Mutating a minibinder against an actinomycete helix-turn-helix regulator

The binder covered a surface made of several helices and the extended C-terminal tail of the target, a helix-turn-helix transcriptional regulator from Actinomycetes. The helices presented a mix of hydrophobic and charged side chains, and part of the tail formed a strand. The 92-residue binder faced this surface with its own helices and a terminal strand.

Target sequence: MPGGTKSAPGPLTKAMTAIMRERMGRDGITKTALAAAVGISRPQVQKILTDQKRIDIEQMDEIFWALGLDARAEFLKAEAQTSDRHAEPSWKITPL

Starting binder sequence: LKKVSRKILEKALEALDDIEKNSDKDGKEFISLLKEAIRKALENGGDAEILRKYTREVVRKYGKKVENNSEILRVVFYLMRPGQGYKIEKLQ

Backbone model:
Amino acid sequence: MPGGTKSAPGPLTKAMTAIMRERMGRDGITKTALAAAVGISRPQVQKILTDQKRIDIEQMDEIFWALGLDARAEFLKAEAQTSDRHAEPSWKITPL
Amino acid sequence: LKKVSRKILEKALEALDDIEKNSDKDGKEFISLLKEAIRKALENGGDAEILRKYTREVVRKYGKKVENNSEILRVVFYLMRPGQGYKIEKLQ
Repeated sequence: MPGGTKSAPGPLTKAMTAIMRERMGRDGITKTALAAAVGISRPQVQKILTDQKRIDIEQMDEIFWALGLDARAEFLKAEAQTSDRHAEPSWKITPL
Repeated sequence: LKKVSRKILEKALEALDDIEKNSDKDGKEFISLLKEAIRKALENGGDAEILRKYTREVVRKYGKKVENNSEILRVVFYLMRPGQGYKIEKLQ
């Protein structure tokens, strides 16, 4: 069997999905409601939120938008929580 | 914001040039395409929806190859919603 098994979500992605789950819990947003809002199935939402499926960048942005979150700001939080796993940034982008 | 200023778009190009120098083959290719999206917006007066449209197309087609590159992703998330305004600064 290949060592080329599709990679599991990395620490940065896991930090992002944790933020999604936290907001959903805070606001009582169901997986069914989120699925409807972003146009994917509830089983797919379940897989994404439990880190069973890699989420693409566009889906990340759309899910954050549906949750009332700014993906740009949440990415900075996720990056800070996992900073020991990334190259040092050469540029800083902050909301105005 | 319906338009992103030329100054901001030029700083994004500068940031991408800098990131590109230290990127692997996939990152360099992705950055090349992102720069094209920014230039398209510049040709159209900094129209935020044009920038968003072309950026999301690049992300849809090629984003998997850079999904673990935090420096690229930082710029990408800005470019995918450019009408909300951001400050871009080079770090020492």

All structures and binding effects here were model predictions, and experiments might show something different. Each mutant was compared with the parent sequence, meaning the best design up to that point. Residues belong to the binder unless marked as the target's.

1. R81D/K87R changed a loop and the strand. R81 had formed a salt bridge with target D61, rested against target W65 and made a backbone hydrogen bond to target R72. K87 had paired its backbone with target T94. Predicted binding went down, and the mutant could not be placed reliably. An aspartate facing target D61 would turn attraction into repulsion, making R81D the likelier cause, although the mutations were not separated.

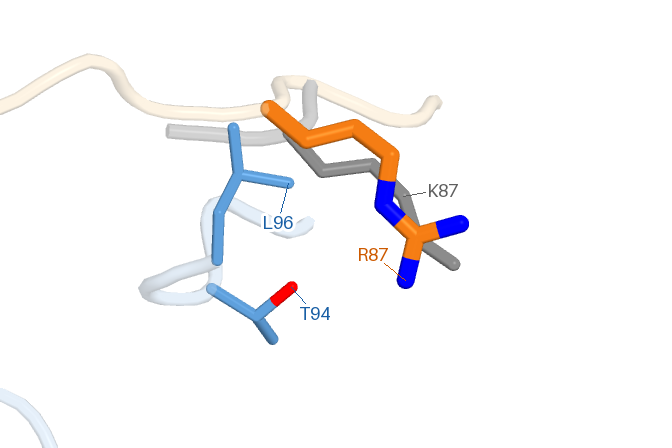
K87R overlaid on the parent's pose near target T94 and L96, with the old side chain gray, the new one orange and target residues blue. Dashes in these pictures mark polar contacts in a single prediction; the text goes by what most predictions agree on, which may be fewer bonds.

2. R81D/Q84I again replaced the arginine bridging to target D61, this time along with loop residue Q84, which had hydrogen-bonded to target R72. For this mutant, the predicted affinity declined. No dependable complex emerged. Two losses sharing R81D strengthened the suspicion that an acid was unsuitable there, though isoleucine also could not supply the side-chain hydrogen bonds of glutamine.

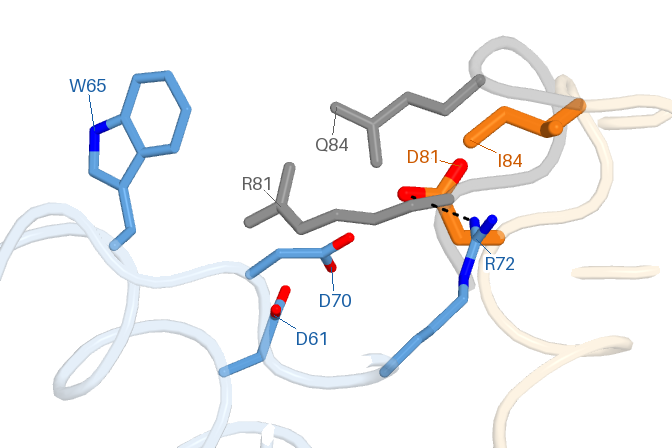
R81D and Q84I with target D61, W65, D70 and R72.

3. R56E/Y78A altered helices 3 and 4. R56 had made salt bridges with target E58, D61 and E62, and Y78 had touched target I93. This binder was predicted to bind more weakly than the parent sequence, and its position was uncertain. Glutamate would face an acidic cluster, while alanine would cover less of the target's isoleucine. Either could have contributed.

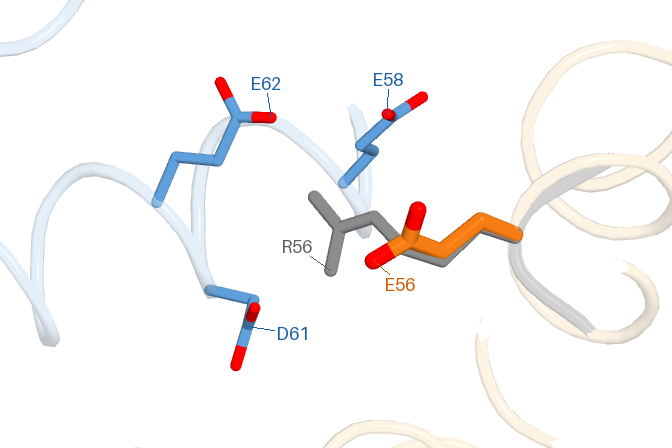
R56E overlaid on the parent's pose beside target E58, D61 and E62.

4. E14A/I19S lay in helix 1, where E14 had leaned against target W91 and I19 had no persistent target contact. The target was predicted to associate less readily with this mutant than with the parent sequence. There was no trustworthy pose to inspect. The old contacts explained little, though replacing isoleucine with a small polar serine might have loosened the binder's own packing.

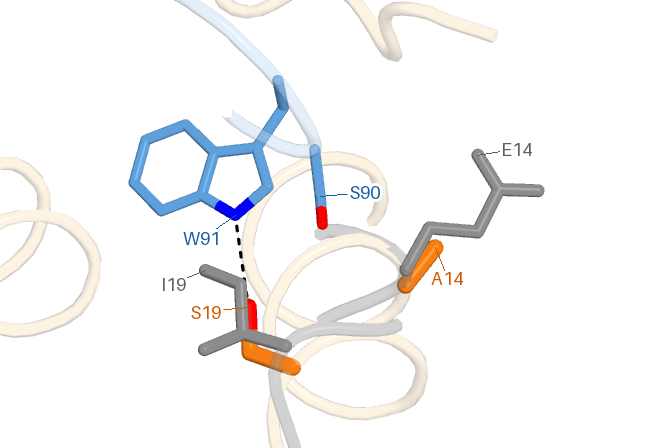
E14A and I19S near target S90 and W91.

5. F77L/Y78W changed neighbors in helix 4. F77 had nestled among target M16, I57, D61, A71, R72 and F75, and Y78 had met target I93. Predicted binding stayed about the same, and the parent was kept. L77 retained only target F75, while W78 still reached target I93. Leucine may have been hydrophobic enough for the pocket, or the larger tryptophan may have offset a loss.

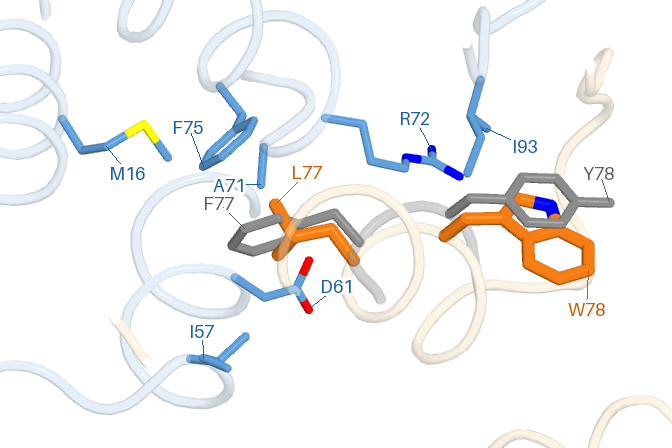
F77L and Y78W among target M16, I57, D61, A71, R72, F75 and I93.

6. R81Y/K90V replaced the arginine next to target D61 and W65, together with a strand lysine that had lain against target W91. The computed affinity declined sharply, and no convincing binding mode was found. Tyrosine could in principle contact a tryptophan but could not form the salt bridge. As with R81D, this suggested a need for positive charge, although the shorter valine might also have lost contact with target W91.

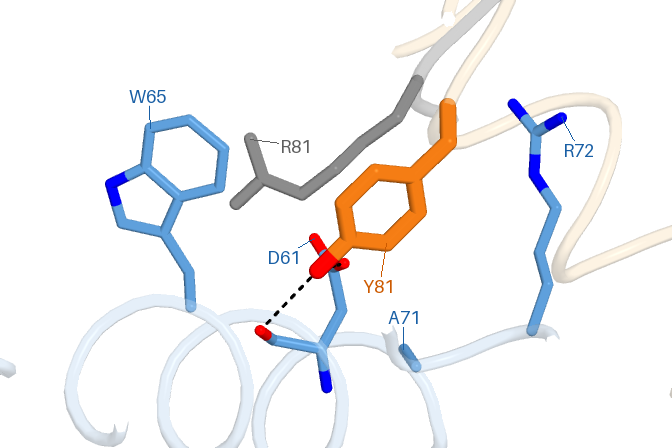
R81Y with target D61, W65, A71 and R72.

7. K64G/L73R involved helices 3 and 4. K64 had sat near the like-charged target R54, and L73 had pressed against target I57 and F75. This binder was predicted to bind far more weakly than the parent sequence, with no settled orientation. Any relief of repulsion was probably outweighed by putting a charge on a hydrophobic patch, by glycine destabilizing its helix, or by both.

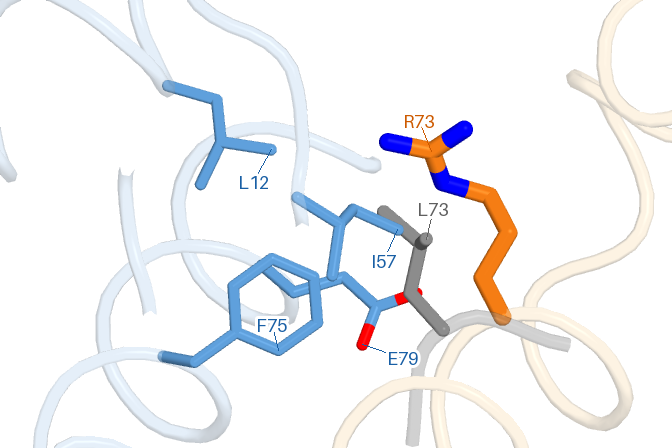
L73R with target L12, I57, F75 and E79.

8. E14D/K90Y changed two residues that had both touched target W91, from helix 1 and from the strand. In the model, the target associated less readily with this mutant than with the parent sequence. Its placement was unreliable, leaving the cause open. Aspartate is shorter and less suited to helices than glutamate, and a rigid tyrosine may have fitted less easily than a flexible lysine.

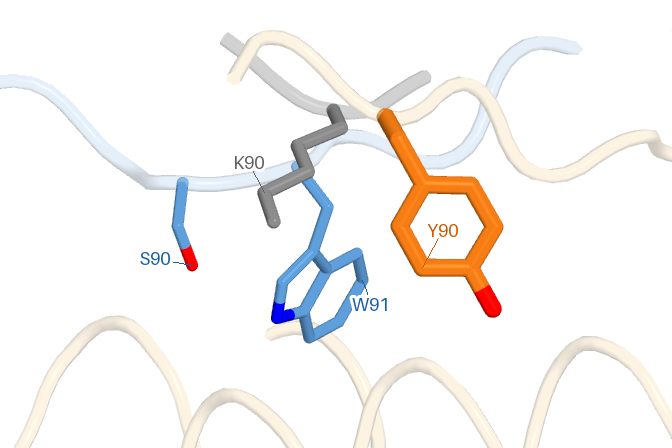
K90Y beside target S90 and W91.

9. A15I/R56L replaced an alanine touching target W91 and the arginine bridging to target E58, D61 and E62. Predicted binding went up, and this mutant became the parent sequence. I15 still met target W91, while L56 lay against target E58 without the salt bridges. R52 picked up a bridge to target D61. Around target W91, R74 and V75 gained contact as E14 and D18 lost theirs. A more hydrophobic setting for the tryptophan may have helped, and the bridges from R56 were dispensable in this combination.

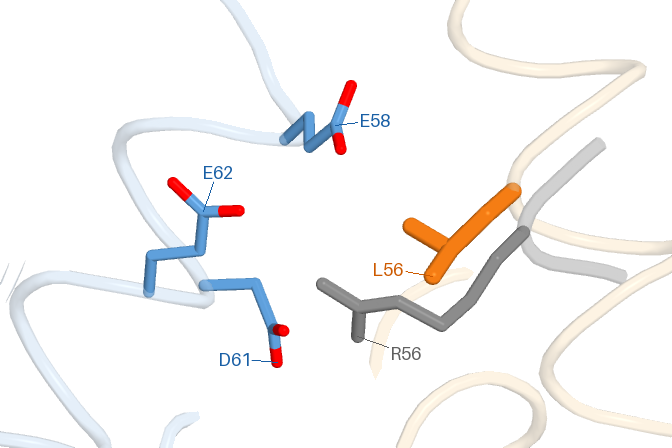
R56L with target E58, D61 and E62.

10. V75L/G85T changed the helix 4 valine now touching target W91 and a loop glycine whose backbone hydrogen-bonded to that of target L96. The predicted affinity improved, and both mutations were carried forward. L75 stayed against target W91, and T85 kept the backbone bond while adding nonpolar contact with target L96. E71 gained a hydrogen bond to target S90 and L91 met target P89, while R52 lost its bridge. Slightly larger side chains plausibly fitted the tail more closely, though neither could be credited alone.

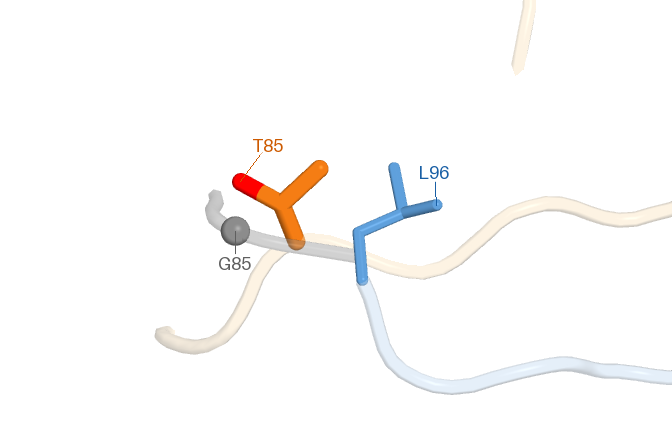
G85T next to target L96.

11. F77A/E89G affected helix 4 and the strand. F77 had occupied the pocket lined by target I57, M60, D61, A71, R72 and F75. E89 had held target K92 through backbone pairing and a salt bridge. This binder was predicted to bind much more weakly than the parent sequence and could not be docked with confidence. Alanine would leave far more of the pocket empty than leucine had, and glycine would remove the bridge and make the strand more flexible.

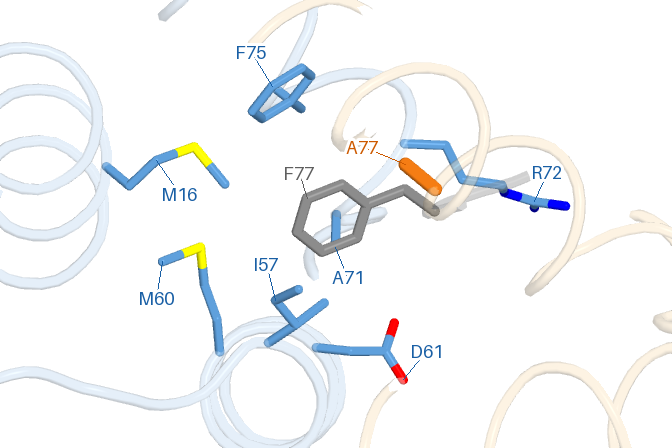
F77A overlaid on the parent's pose among target M16, I57, M60, D61, A71, R72 and F75.

12. E67Y/M80S replaced a loop glutamate that had formed a salt bridge with target R54 and a helix 4 methionine that had covered target I57 and D61. The target was predicted to associate far less readily with this mutant than with the parent sequence. No clear arrangement emerged. Losing a charge pair together with hydrophobic cover probably weakened the hold on the target's helical face.

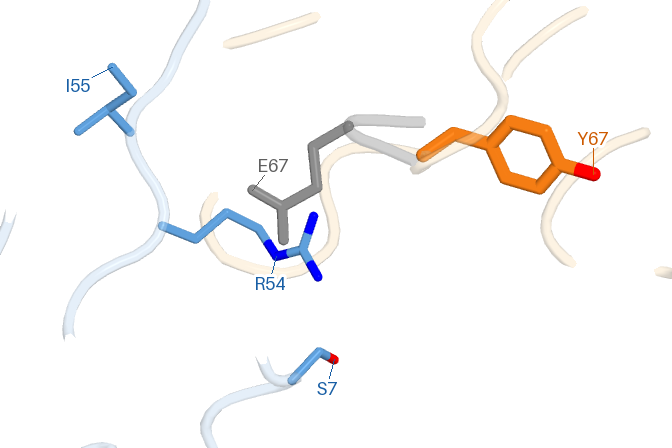
E67Y near target S7, R54 and I55.

13. R74K/E89W changed helix 4 and the strand. R74 had lain against target F75, L76 and W91, bridged to target E79 and hydrogen-bonded to the backbone of target W91. E89 had paired with target K92. Predicted binding went down steeply, leaving no credible pose. Lysine kept the charge but lacked the flat guanidinium group that can bond in several directions at once. Tryptophan also removed the acid facing target K92, so the cause was not isolated.

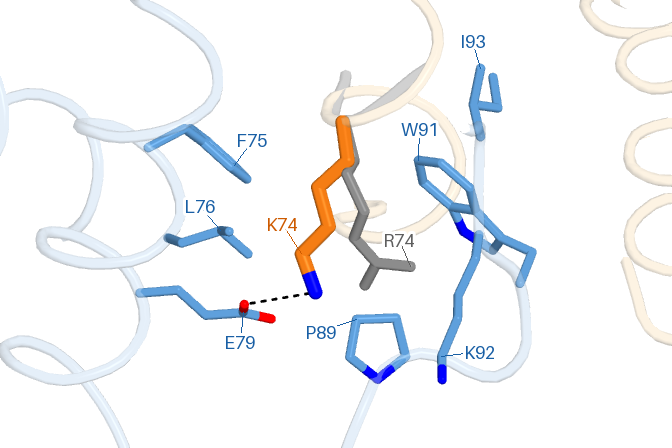
R74K with target F75, L76, E79, P89, W91, K92 and I93.

14. Y78L/E89K replaced a tyrosine that now only grazed target R72 and I93, and the glutamate paired with target K92. The modelled affinity declined greatly, and the binder shifted. L78 contacted target R72 and I93, but K89 left target K92 for target W65. New contacts appeared, including Y86 with target W65, yet R74 and R81 lost their backbone hydrogen bonds to the target and F77 left target D61. Repulsion between the lysines may have disrupted the strand pairing.

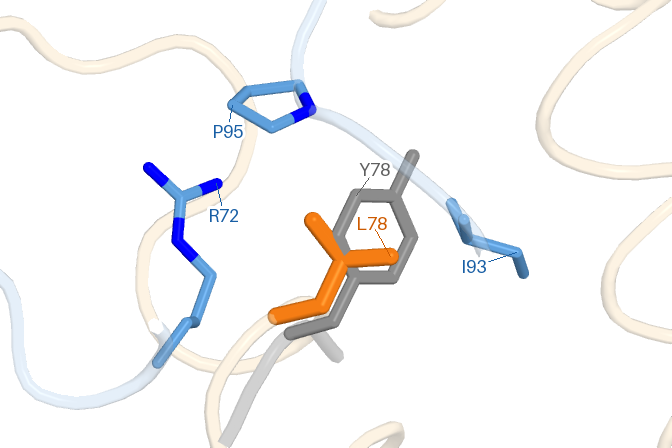
Y78L with target R72, I93 and P95.

15. I15V/Q84E changed the isoleucine against target W91 and the glutamine that had touched and hydrogen-bonded to target R72. This binder was predicted to bind more strongly than the parent sequence and replaced it. V15 maintained contact with target W91, while E84 gave up target R72 and only brushed target L96. The contacts did not explain the gain, but suggested that the glutamine's hydrogen bond was unnecessary.

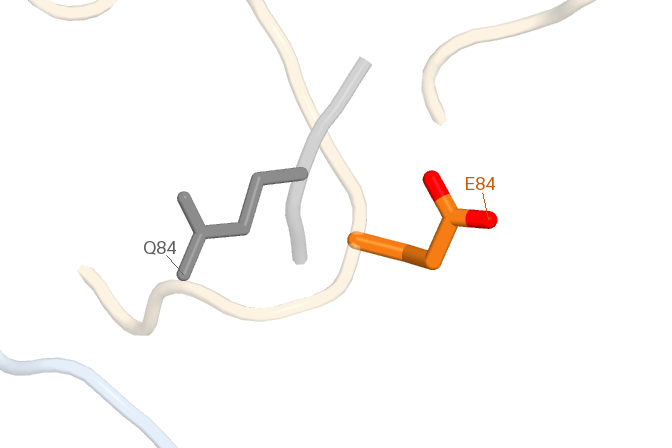
Q84E in an overlay of the two binders, with no target residue near enough to be drawn.

16. E67L/E89D replaced the glutamate bridging to target R54 and the one whose backbone paired with target K92. The target was predicted to associate less readily with this mutant than with the parent sequence. L67 lay against target R54 and I57, and D89 preserved the backbone bond. Nonpolar contact apparently did not make up for the salt bridge, consistent with the E67Y mutant, although aspartate's poor strand propensity could also have mattered.

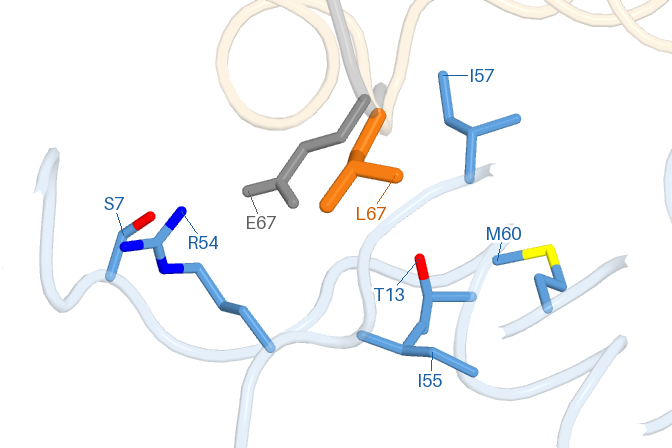
E67L with target S7, T13, R54, I55, I57 and M60.

17. L75K/T85I changed the leucine against target W91 and the threonine whose backbone bonded to target L96. Predicted binding went down markedly, and the mutant's location on the target was unresolved. Lysine may have brought an unfavorable charge into the packing around the tryptophan. Isoleucine could in principle keep the backbone bond, but its effect was not separated.

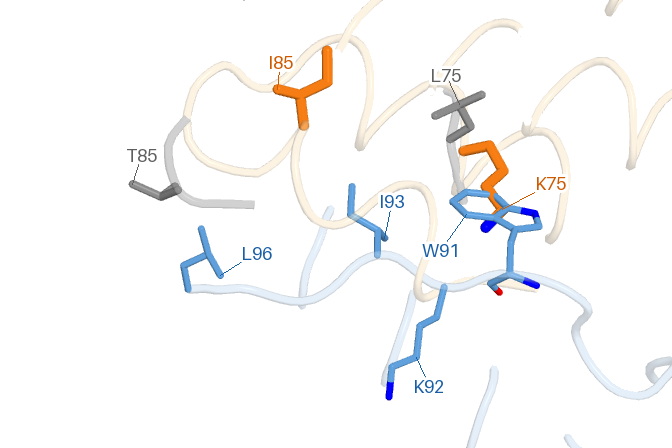
L75K and T85I overlaid on the parent's pose near target W91, K92, I93 and L96.

18. E71Q/T85Y replaced a helix 4 glutamate that had hydrogen-bonded to target S90, including its backbone, and the threonine bonded to target L96. The predicted affinity declined substantially. Q71 bonded to target W91 instead. Y85 kept the backbone bond and touched target L96, and K87 gained contact with target T94, but L75 and I88 both lost target W91. The glutamate may have held the tail where its tryptophan could be enclosed, though the bulky tyrosine might also have displaced it.

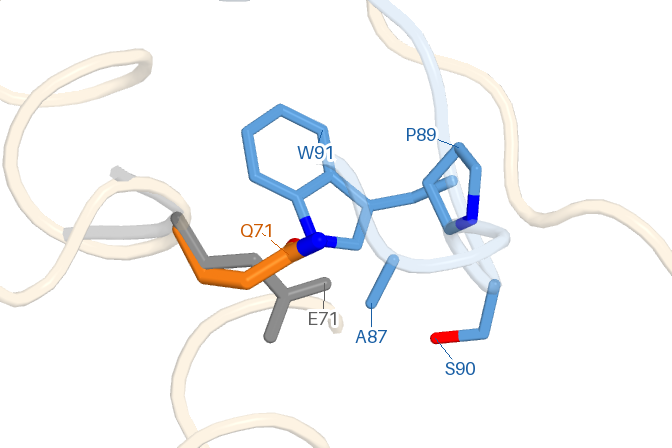
E71Q with target A87, P89, S90 and W91.

19. E71I/Y86R changed the same partner of target S90, along with a strand tyrosine that had hydrogen-bonded to target D70 and rested among target R72, I93 and P95. This binder was predicted to bind far more weakly than the parent sequence, with no well-defined complex. Isoleucine could not accept the glutamate's hydrogen bonds, and arginine would replace an aromatic ring with a positive charge beside target R72. Both changes plausibly hurt.

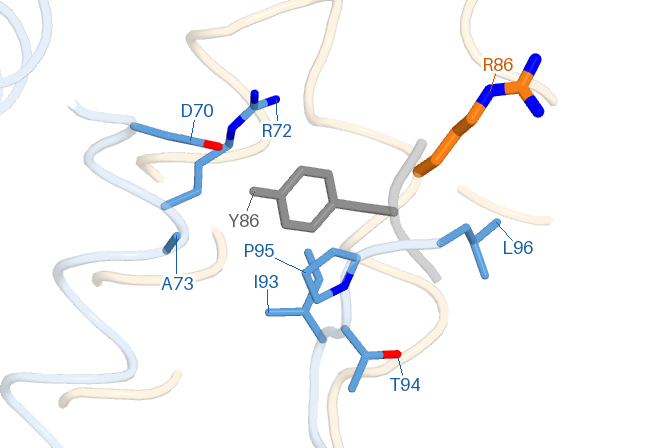
Y86R overlaid on the parent's pose with target D70, R72, A73, I93, T94, P95 and L96.

The best design came from mutant 15 and carried A15V/R56L/V75L/Q84E/G85T relative to the start. It was predicted to bind far better than the starting binder, with a confidently modelled interface.

Final binder sequence: LKKVSRKILEKALEVLDDIEKNSDKDGKEFISLLKEAIRKALENGGDAEILRKYTLEVVRKYGKKVENNSEILRLVFYLMRPGETYKIEKLQ

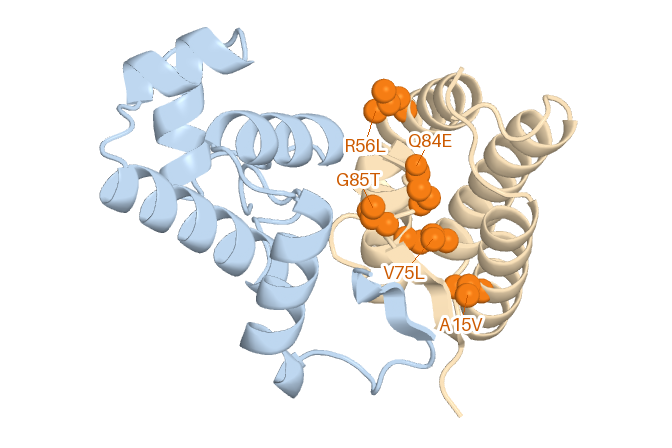
The final complex, with the target pale blue, the binder pale orange and side chains differing from the start as orange spheres.

The predictions favored a binder that held both the target's helical face and its tail, although paired mutations made every single-position preference an inference. On the helical face, they favored hydrophobic L73, F77 and M80 around target I57 and F75. Leucine was tolerated at 77 alongside Y78W. The favored charges were R81 opposite target D61, E67 opposite target R54, and R74, which linked target E79 to the tail. Leucine served at 56 despite its acidic surroundings.

Along the tail, the predictions favored enclosing target W91 with aliphatic side chains at 15, 19, 75, 88 and 91, and keeping E71 bonded to target S90. Aromatic residues at 78 and 86 covered target I93. Backbone bonds from T85, K87, E89 and L91 secured the tail, with threonine preferred at 85 and glutamate at 89.

The changes to avoid, on these predictions, were acids at 56 or 81, positive charges at 73, 75, 86 or 89, very small side chains at 77, 78 or 80, and loss of the charged side chains at 67, 71 or 81. Even the conservative-looking R74K and E71Q appeared only in mutants with much weaker predicted binding.